Mutating a minibinder against ribosomal protein uL24

The target is the large ribosomal subunit protein uL24 from unclassified Ignavibacteriota.

Target sequence: MKLKIKKGDTVQVITGVDKGKEGRVLEIYPSKMKVLVEGVNEKIKHEKPSQQNQQGGRVTKSAPLHYSNVKLIQSK

Starting binder sequence: GNGGEEEDDEYVYLSDEQLRELIRYIINRGMDEGVSPRETFRYVYDLIEMDERELYRIFLEVLREVEEERRRR

Predicted complex (target, then binder):
């Protein structure tokens, strides 16, 4: 069975705290049945200054959503 | 990729178990939100590329399972 949503499609979030937001699918994670949607499910992480990250501070990262949390708006 | 233009239409495929798990999740959410089974199936059909009659048969099987599970609560 084939998922109609693919990388590059535009989807809308239909459940959860981001309900109503729209974005492009940046990545798909088939093993977890999740999609990464641009501008959606963003997490702010507080990183301490370190040798690897001299700036430290807030870093925004999107986290993937389960397939059932979105619907296809536009294929492309 | 190289510098040529390539089709970027890599599709994701679900196993029978993954499909049923997905449908079960969607059905439970629909019941919790008061969505009719008809509307719930429409969403599933718009999400999955599959023969409509086969998908509907699977949907009904899972729906019956969920209804039975909820009766036991």
């Amino acid at each position: 069975m084939k998922l109609k949503i693919k990388k590059g499609d535009t989807v809308q979030v239909i459940t959860g705290v981001d309900k109503g937001k729209e974005g492009r699918v940046l990545e798909i994670y088939p093993s977890k049945m999740k999609v990464l949607v641009e501008g959606v499910n963003e997490k702010i992480k507080h990183e301490k200054p370190s040798q690897q990250n001299q700036q430290g501070g807030r870093v925004t990262k999107s986290a993937p959503l389960h397939y059932s949390n979105v619907k296809l708006i536009q294929s492309k | 990729g190289n510098g040529g233009e390539e089709e970027d239409d890599e599709y994701v495929y679900l196993s029978d178990e993954q499909l049923r798990e997905l449908i079960r999740y969607i059905i439970n959410r629909g019941m919790d939100e008061g969505v009719s089974p008809r509307e719930t199936f429409r969403y599933v059909y718009d999400l999955i590329e599959m023969d409509e009659r086969e998908l509907y048969r699977i949907f009904l099987e899972v729906l019956r399972e969920v209804e039975e599970e909820r009766r036991r609560r």

All structures and outcomes here are computed predictions rather than measurements, so real binding may differ.

1. What happens when the starting binder, our first baseline, gets threonine in place of Asp46 and histidine in place of Glu49? Asp46, in the second helix, grazes target Lys4, while loop residue Glu49 lies against target Lys2 and Lys4 and pairs backbones with Lys2. The variant is predicted to bind more weakly. The new residues keep those contacts, so the cost may lie in removing negative charge beside the lysines.

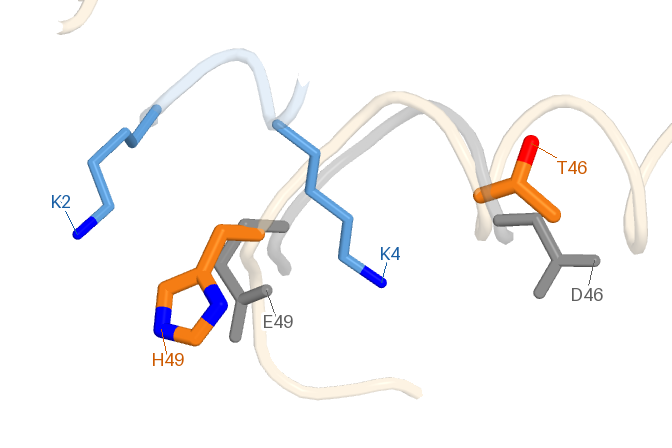
Histidine in place of Glu49 and threonine in place of Asp46 near target Lys2 and Lys4, with old side chains gray, new ones orange and target residues blue. In every panel, a dashed line is a polar contact in that particular model; the description keeps to bonds found in a majority of the models.

2. Would aromatic rings help, with tryptophan in place of Leu19 and tyrosine in place of Glu49? Leu19, in the binder's first helix, touches target Met1, and Glu49 meets target Lys2 and Lys4. These mutations are predicted to diminish binding. The rings reach the same partners and find no new ones, which suggests that their bulk offers little in return for the lost charge.

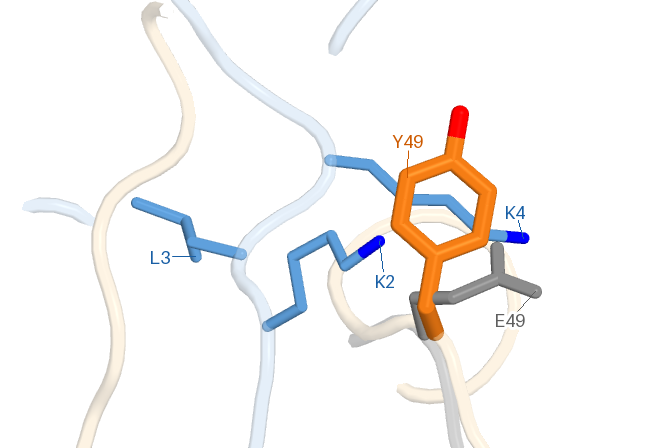
Tyrosine in place of Glu49, with target Lys2, Leu3 and Lys4.

3. What about tryptophan in place of Tyr11 and tyrosine in place of Leu47? Loop residue Tyr11 rests on target Lys2 and Lys6; Leu47, in the second helix, sits against target Leu3 and Ile5 and pairs backbones with Lys4. Predicted binding is far weaker, and the binder cannot be placed reliably. Tyrosine may be too large and polar for the leucine's hydrophobic site, though the tryptophan could also be responsible.

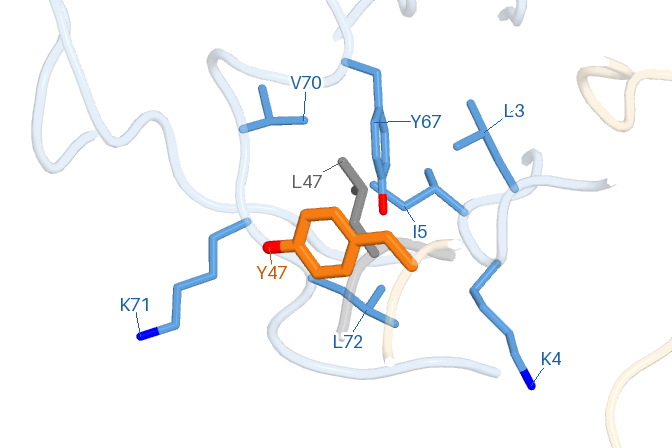
Tyrosine in place of Leu47, with target residues including Leu3, Ile5, Tyr67 and Val70.

4. How does the binder fare with glutamate in place of Asp9 and phenylalanine in place of Asp46? Asp9, in a loop, just brushes target Lys6, as Asp46 does target Lys4. It is predicted to bind more weakly. Glu9 has no lasting contact, and Phe46 remains peripheral. Binder Glu10 gains a salt bridge to target Lys76, but binder Tyr43 loses its hydrogen bonds to target Ser68 and Val70, which may matter more.

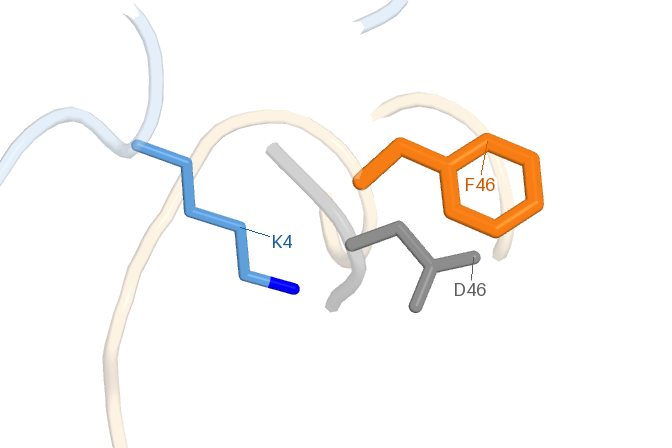
Phenylalanine in place of Asp46, beside target Lys4.

5. Does hydrophobic shape matter, with valine in place of Leu19 and leucine in place of Ile48? Leu19 contacts target Met1, and loop residue Ile48 contacts target Leu3. The pair is predicted to diminish binding. Those contacts survive, but binder Tyr43 no longer rests on target Val70, and binder Arg29 shifts from target Thr15 toward Ser68. Altered branching may subtly change how the binder sits.

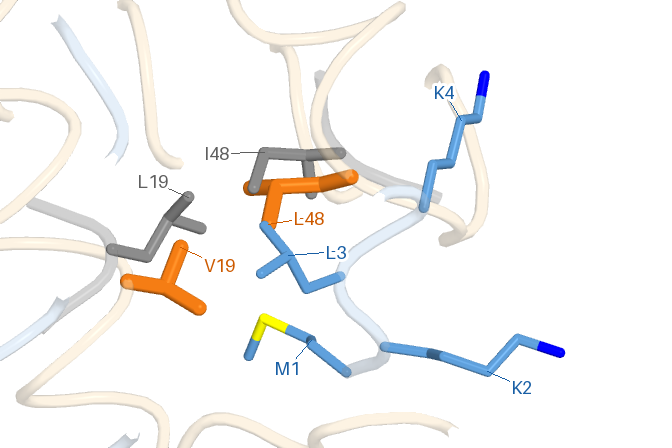
Leucine in place of Ile48 and valine in place of Leu19, with target Met1 through Lys4.

6. What follows from leucine in place of Arg29 and alanine in place of Val44? Arg29, in the first helix, touches target Thr15 and hydrogen-bonds to the backbone of target Ser68; Val44, in the second, has no regular target partner. This variant is predicted to bind more tightly and becomes the baseline. Leu29 keeps the Thr15 contact without the hydrogen bond, while binder Gln18 now bonds to the backbone of target Pro30 and binder Glu49 forms a salt bridge with target Lys4. A compact nonpolar residue may suit the methyl group of Thr15, although the alanine could contribute through the fold.

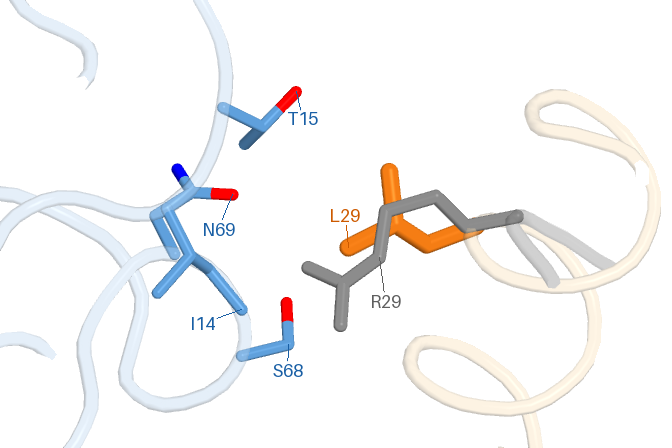
Leucine in place of Arg29, with target Ile14, Thr15, Ser68 and Asn69.

7. What might phenylalanine in place of Met31 and arginine in place of Tyr45 do? Met31, in the first helix, makes no sustained target contact, and Tyr45, in the second, bonds to target Lys4 through its own backbone. The mutations are predicted to boost binding, and both join the baseline. Arg45 keeps the backbone bond and Phe31 stays off the interface, so the contacts do not explain the gain.

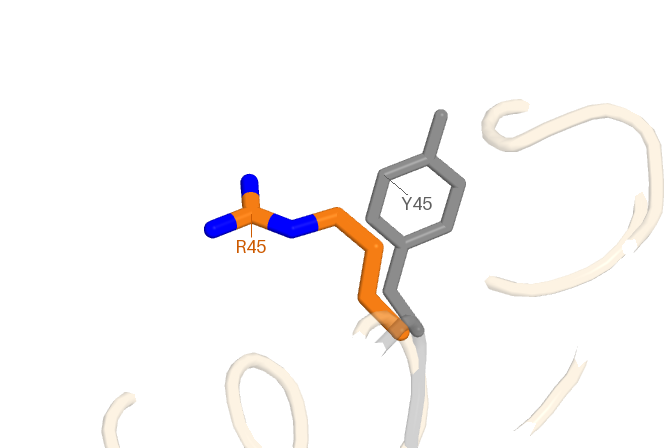
Arginine in place of Tyr45, with no target residue near enough to show.

8. How do histidine in place of Tyr43 and aspartate in place of Glu49 compare? Tyr43, in the second helix, lies against target Ile14, Ser68, Val70 and Lys71 and hydrogen-bonds to the target backbone at Tyr67, Ser68 and Val70; Glu49 pairs its charge with target Lys4. Predicted binding is about the same, and the baseline stands. His43 still touches Ile14 and bonds to Ser68 and Val70, while Asp49 moves the salt bridge to target Lys2. Both seem to preserve the essential chemistry.

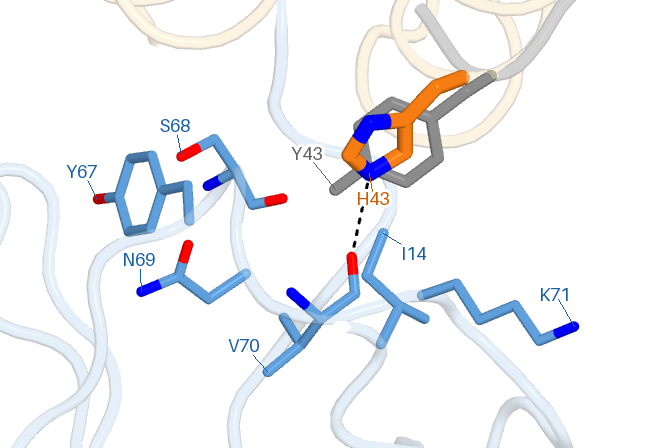
Histidine in place of Tyr43, with target Ile14 and Tyr67 through Lys71.

9. What if the loop after the second helix takes aspartate in place of Ile48 and phenylalanine in place of Met50? Ile48 now only skims target Met1, Lys2 and Lys4, and Met50 leans on target Met1. The variant is predicted to bind far more weakly, with no trustworthy bound arrangement. A charge in a hydrophobic position, or a rigid ring for a flexible chain, may distort the loop that pairs with the target backbone.

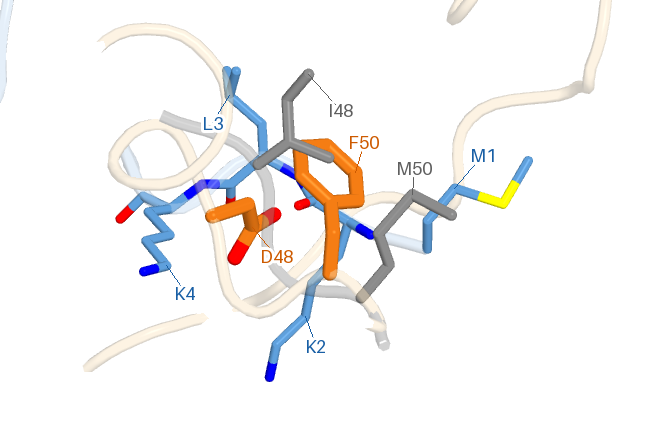
Aspartate in place of Ile48 and phenylalanine in place of Met50, overlaid on the baseline pose with target Met1 through Lys4.

10. What comes of proline in place of Leu14 and tyrosine in place of Ile26? Leu14, in the binder's strand, pairs backbones with target Met1, and Ile26, in the first helix, touches target Ser68. Binding is predicted to diminish sharply. Tyr26 keeps its partner, and Pro14 contacts target Met1, Leu3 and Met33, but the backbone bond disappears, as does the salt bridge from binder Glu49. Proline has no amide hydrogen to donate, making broken strand pairing a likely cause, though the tyrosine may share the blame.

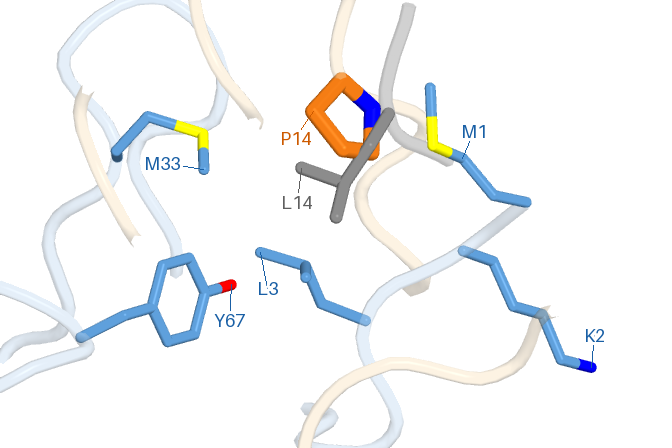
Proline in place of Leu14, with target residues including Met1, Leu3 and Met33.

11. Which way does binding move with glycine in place of Asp9 and glutamine in place of Leu29? In this baseline, Asp9 forms a salt bridge with target Lys76 and Leu29 rests on target Thr15. The variant is predicted to bind more weakly. Gly9 loses the bridge, and Gln29 trades Thr15 for a hydrogen bond to the backbone of target Ser68, which binder Ile26 no longer touches. The new bond apparently cannot repay the lost charge pairing and nonpolar contact.

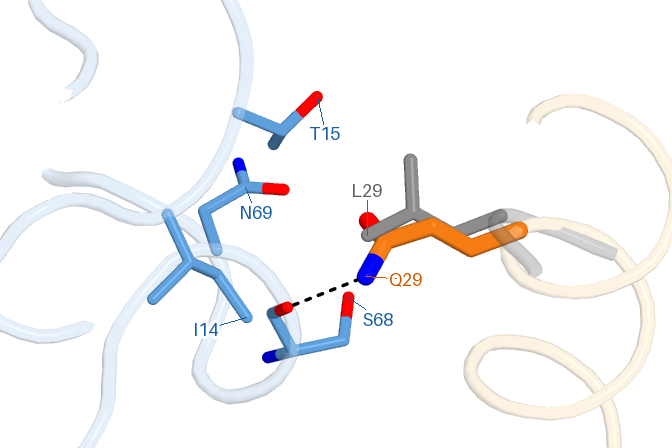
Glutamine in place of Leu29, with target Ile14, Thr15, Ser68 and Asn69.

12. And with alanine in place of Ile26 and glutamine in place of Glu49? Ile26 sits against target Ser68, and Glu49 makes its salt bridge to target Lys4. These mutations are predicted to diminish binding. Ala26 hardly reaches Ser68, and Gln49 keeps the backbone pairing but cannot form the bridge; binder Gln18 also releases target Pro30 and Met33. Since aspartate was tolerated at position 49, charge plausibly matters there, although the smaller alanine may also cost something.

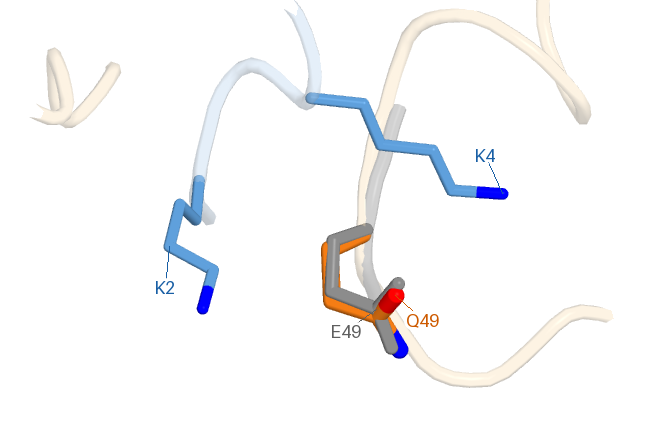
Glutamine in place of Glu49, with target Lys2 and Lys4.

13. What should we expect from aspartate in place of Glu10 and histidine in place of Tyr43? Loop residue Glu10 grazes target Lys6, while Tyr43 spans target Ile14 and the stretch around Ser68. Predicted binding is essentially unchanged, so the baseline stays. Asp10 only brushes target Lys6 and Lys76, and His43 retains the Ile14 contact and the bond to the Ser68 backbone. Some of the tyrosine's reach appears dispensable.

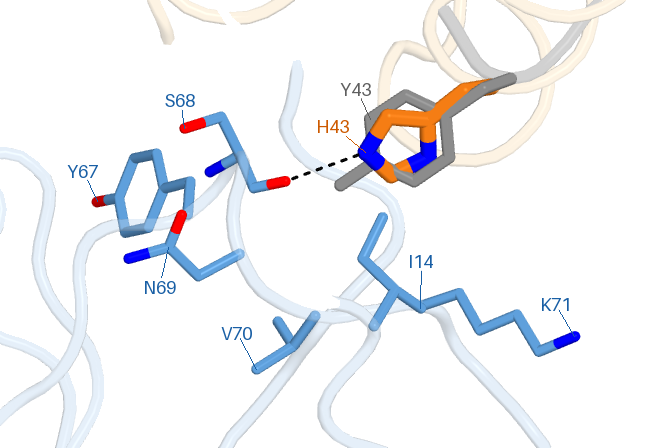
Histidine in place of Tyr43, near target residues including Ile14, Ser68 and Val70.

14. Is there any effect from phenylalanine in place of Tyr11 and glutamine in place of Glu33? Tyr11 lies along target Lys2 and Lys6, and Glu33, in the first helix, hydrogen-bonds to target Thr15. Weaker binding is predicted. All those contacts persist, so they offer no explanation. Perhaps the lysine-rich target prefers the negative charge of glutamate or the hydroxyl of tyrosine.

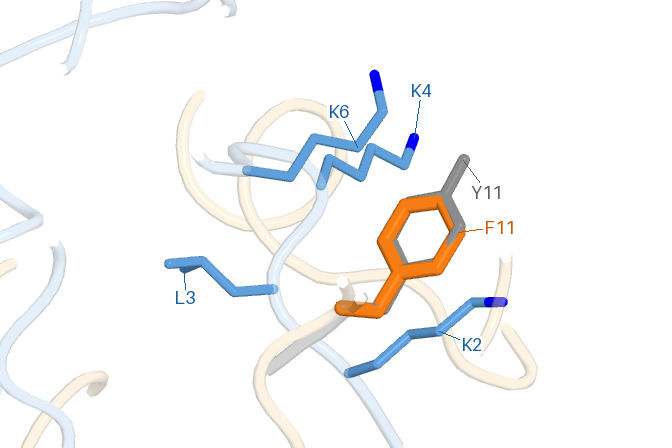
Phenylalanine in place of Tyr11, with target Lys2, Leu3, Lys4 and Lys6.

15. Could tryptophan in place of Tyr13 and histidine in place of Leu29 improve the fit? Tyr13, in the strand, touches target Lys2, and Leu29 touches target Thr15. The variant is predicted to bind more weakly. Trp13 adds contact with target Met1 and His29 stays on Thr15, but binder Glu33 loses its hydrogen bond to that threonine. The more polar histidine may unsettle this patch, though its effect cannot be separated from the tryptophan's.

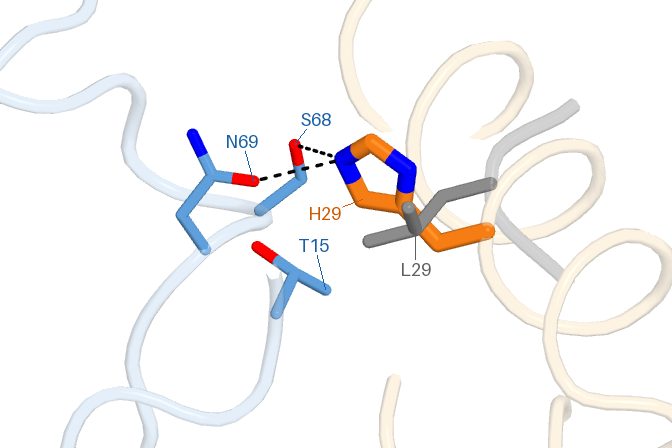
Histidine in place of Leu29, with target Thr15, Ser68 and Asn69.

16. How about shorter side chains, aspartate in place of Glu21 and asparagine in place of Arg45? Glu21, in the first helix, meets target Met33, and the backbone of Arg45 bonds to target Lys4. The pair is predicted to diminish binding greatly. Both contacts remain, although binder Gln18 leaves target Met33 and binder Ile26 leaves target Ser68. That hardly explains so large a drop; aspartate and asparagine are poor helix formers and may destabilize the binder.

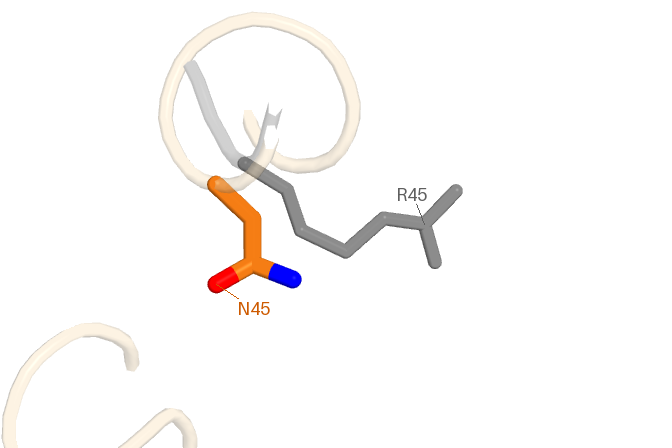
Asparagine in place of Arg45, with no target residue close enough to appear.

17. Where do asparagine in place of Tyr25 and histidine in place of Tyr43 leave us? Tyr25, in the first helix, rests on target His66, and Tyr43 covers target Ile14, Ser68, Val70 and Lys71. The variant is predicted to bind about as tightly as the baseline, which is retained. Asn25 stays against His66 and adds a hydrogen bond to it, while His43 touches Ile14 and Ser68 and bonds to the Val70 backbone. Smaller polar residues seem adequate here.

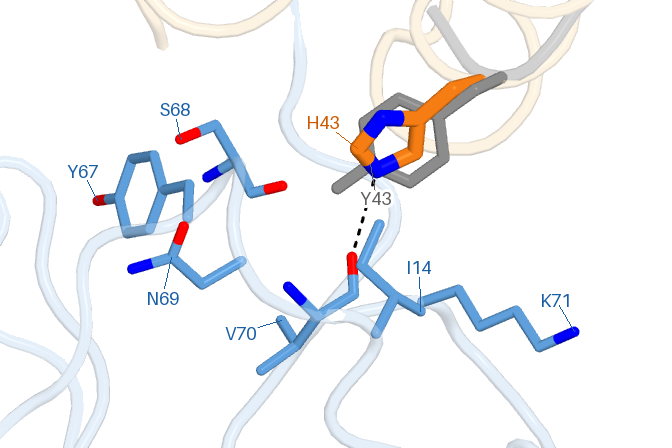
Histidine in place of Tyr43, alongside target Ile14 and Tyr67 through Lys71.

18. What results from asparagine in place of Leu22 and glutamine in place of Arg45? Leu22, in the first helix, presses on target Tyr67, and Arg45 bonds through its backbone to target Lys4. Much weaker binding is predicted, and the binder's position becomes too uncertain to assign contacts. A small polar amide probably serves the aromatic ring poorly, but losing Arg45 has accompanied a steep drop before and may also contribute.

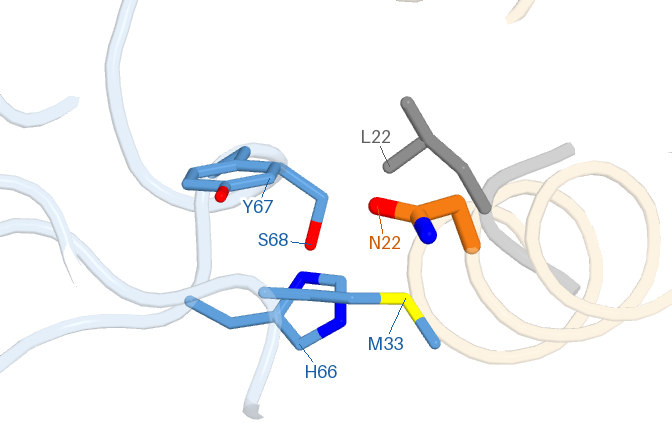
Asparagine in place of Leu22, with target Met33, His66, Tyr67 and Ser68.

The best design overall is variant 7, which is predicted to bind far more tightly than the starting binder. It carries leucine in place of Arg29, phenylalanine in place of Met31, alanine in place of Val44 and arginine in place of Tyr45.

Final binder sequence: GNGGEEEDDEYVYLSDEQLRELIRYIINLGFDEGVSPRETFRYARDLIEMDERELYRIFLEVLREVEEERRRR

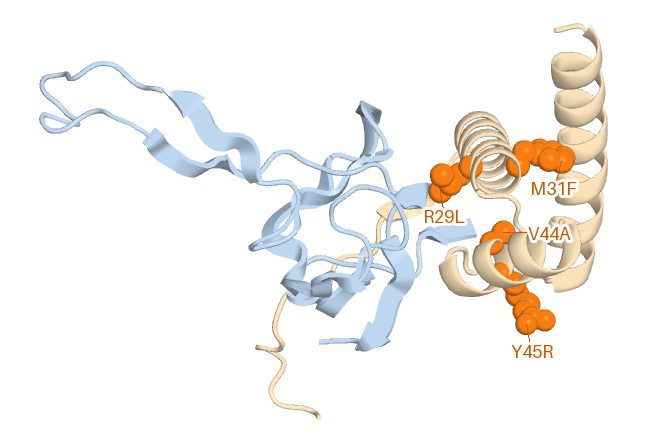
The final complex, with the target pale blue, the binder pale orange and the side chains that differ from the start as orange spheres.

So what does this target want? Because the mutations came in pairs, preferences at single positions are inferences. The predictions favor backbone pairing with target Met1 through Lys4, supplied by binder Val12, Leu14, Leu47 and Glu49. They also favor nonpolar binder side chains: Val12 and Leu47 against target Leu3, Leu19 and Met50 against target Met1, Leu22 against target Tyr67 and Leu29 against target Thr15. Acidic residues suit the target's lysines, especially at binder position 49. Binder position 43 accepts tyrosine or histidine, rings that can touch target Ile14 while hydrogen-bonding to the nearby backbone, and Arg45 seems worth keeping although its side chain has no target partner.

The predictions most strongly disfavor variants that put proline in the binder's strand, enlarge Tyr11 and Leu47 together, make Leu22 or Ile48 polar, or place poor helix formers at binder positions 21 and 45.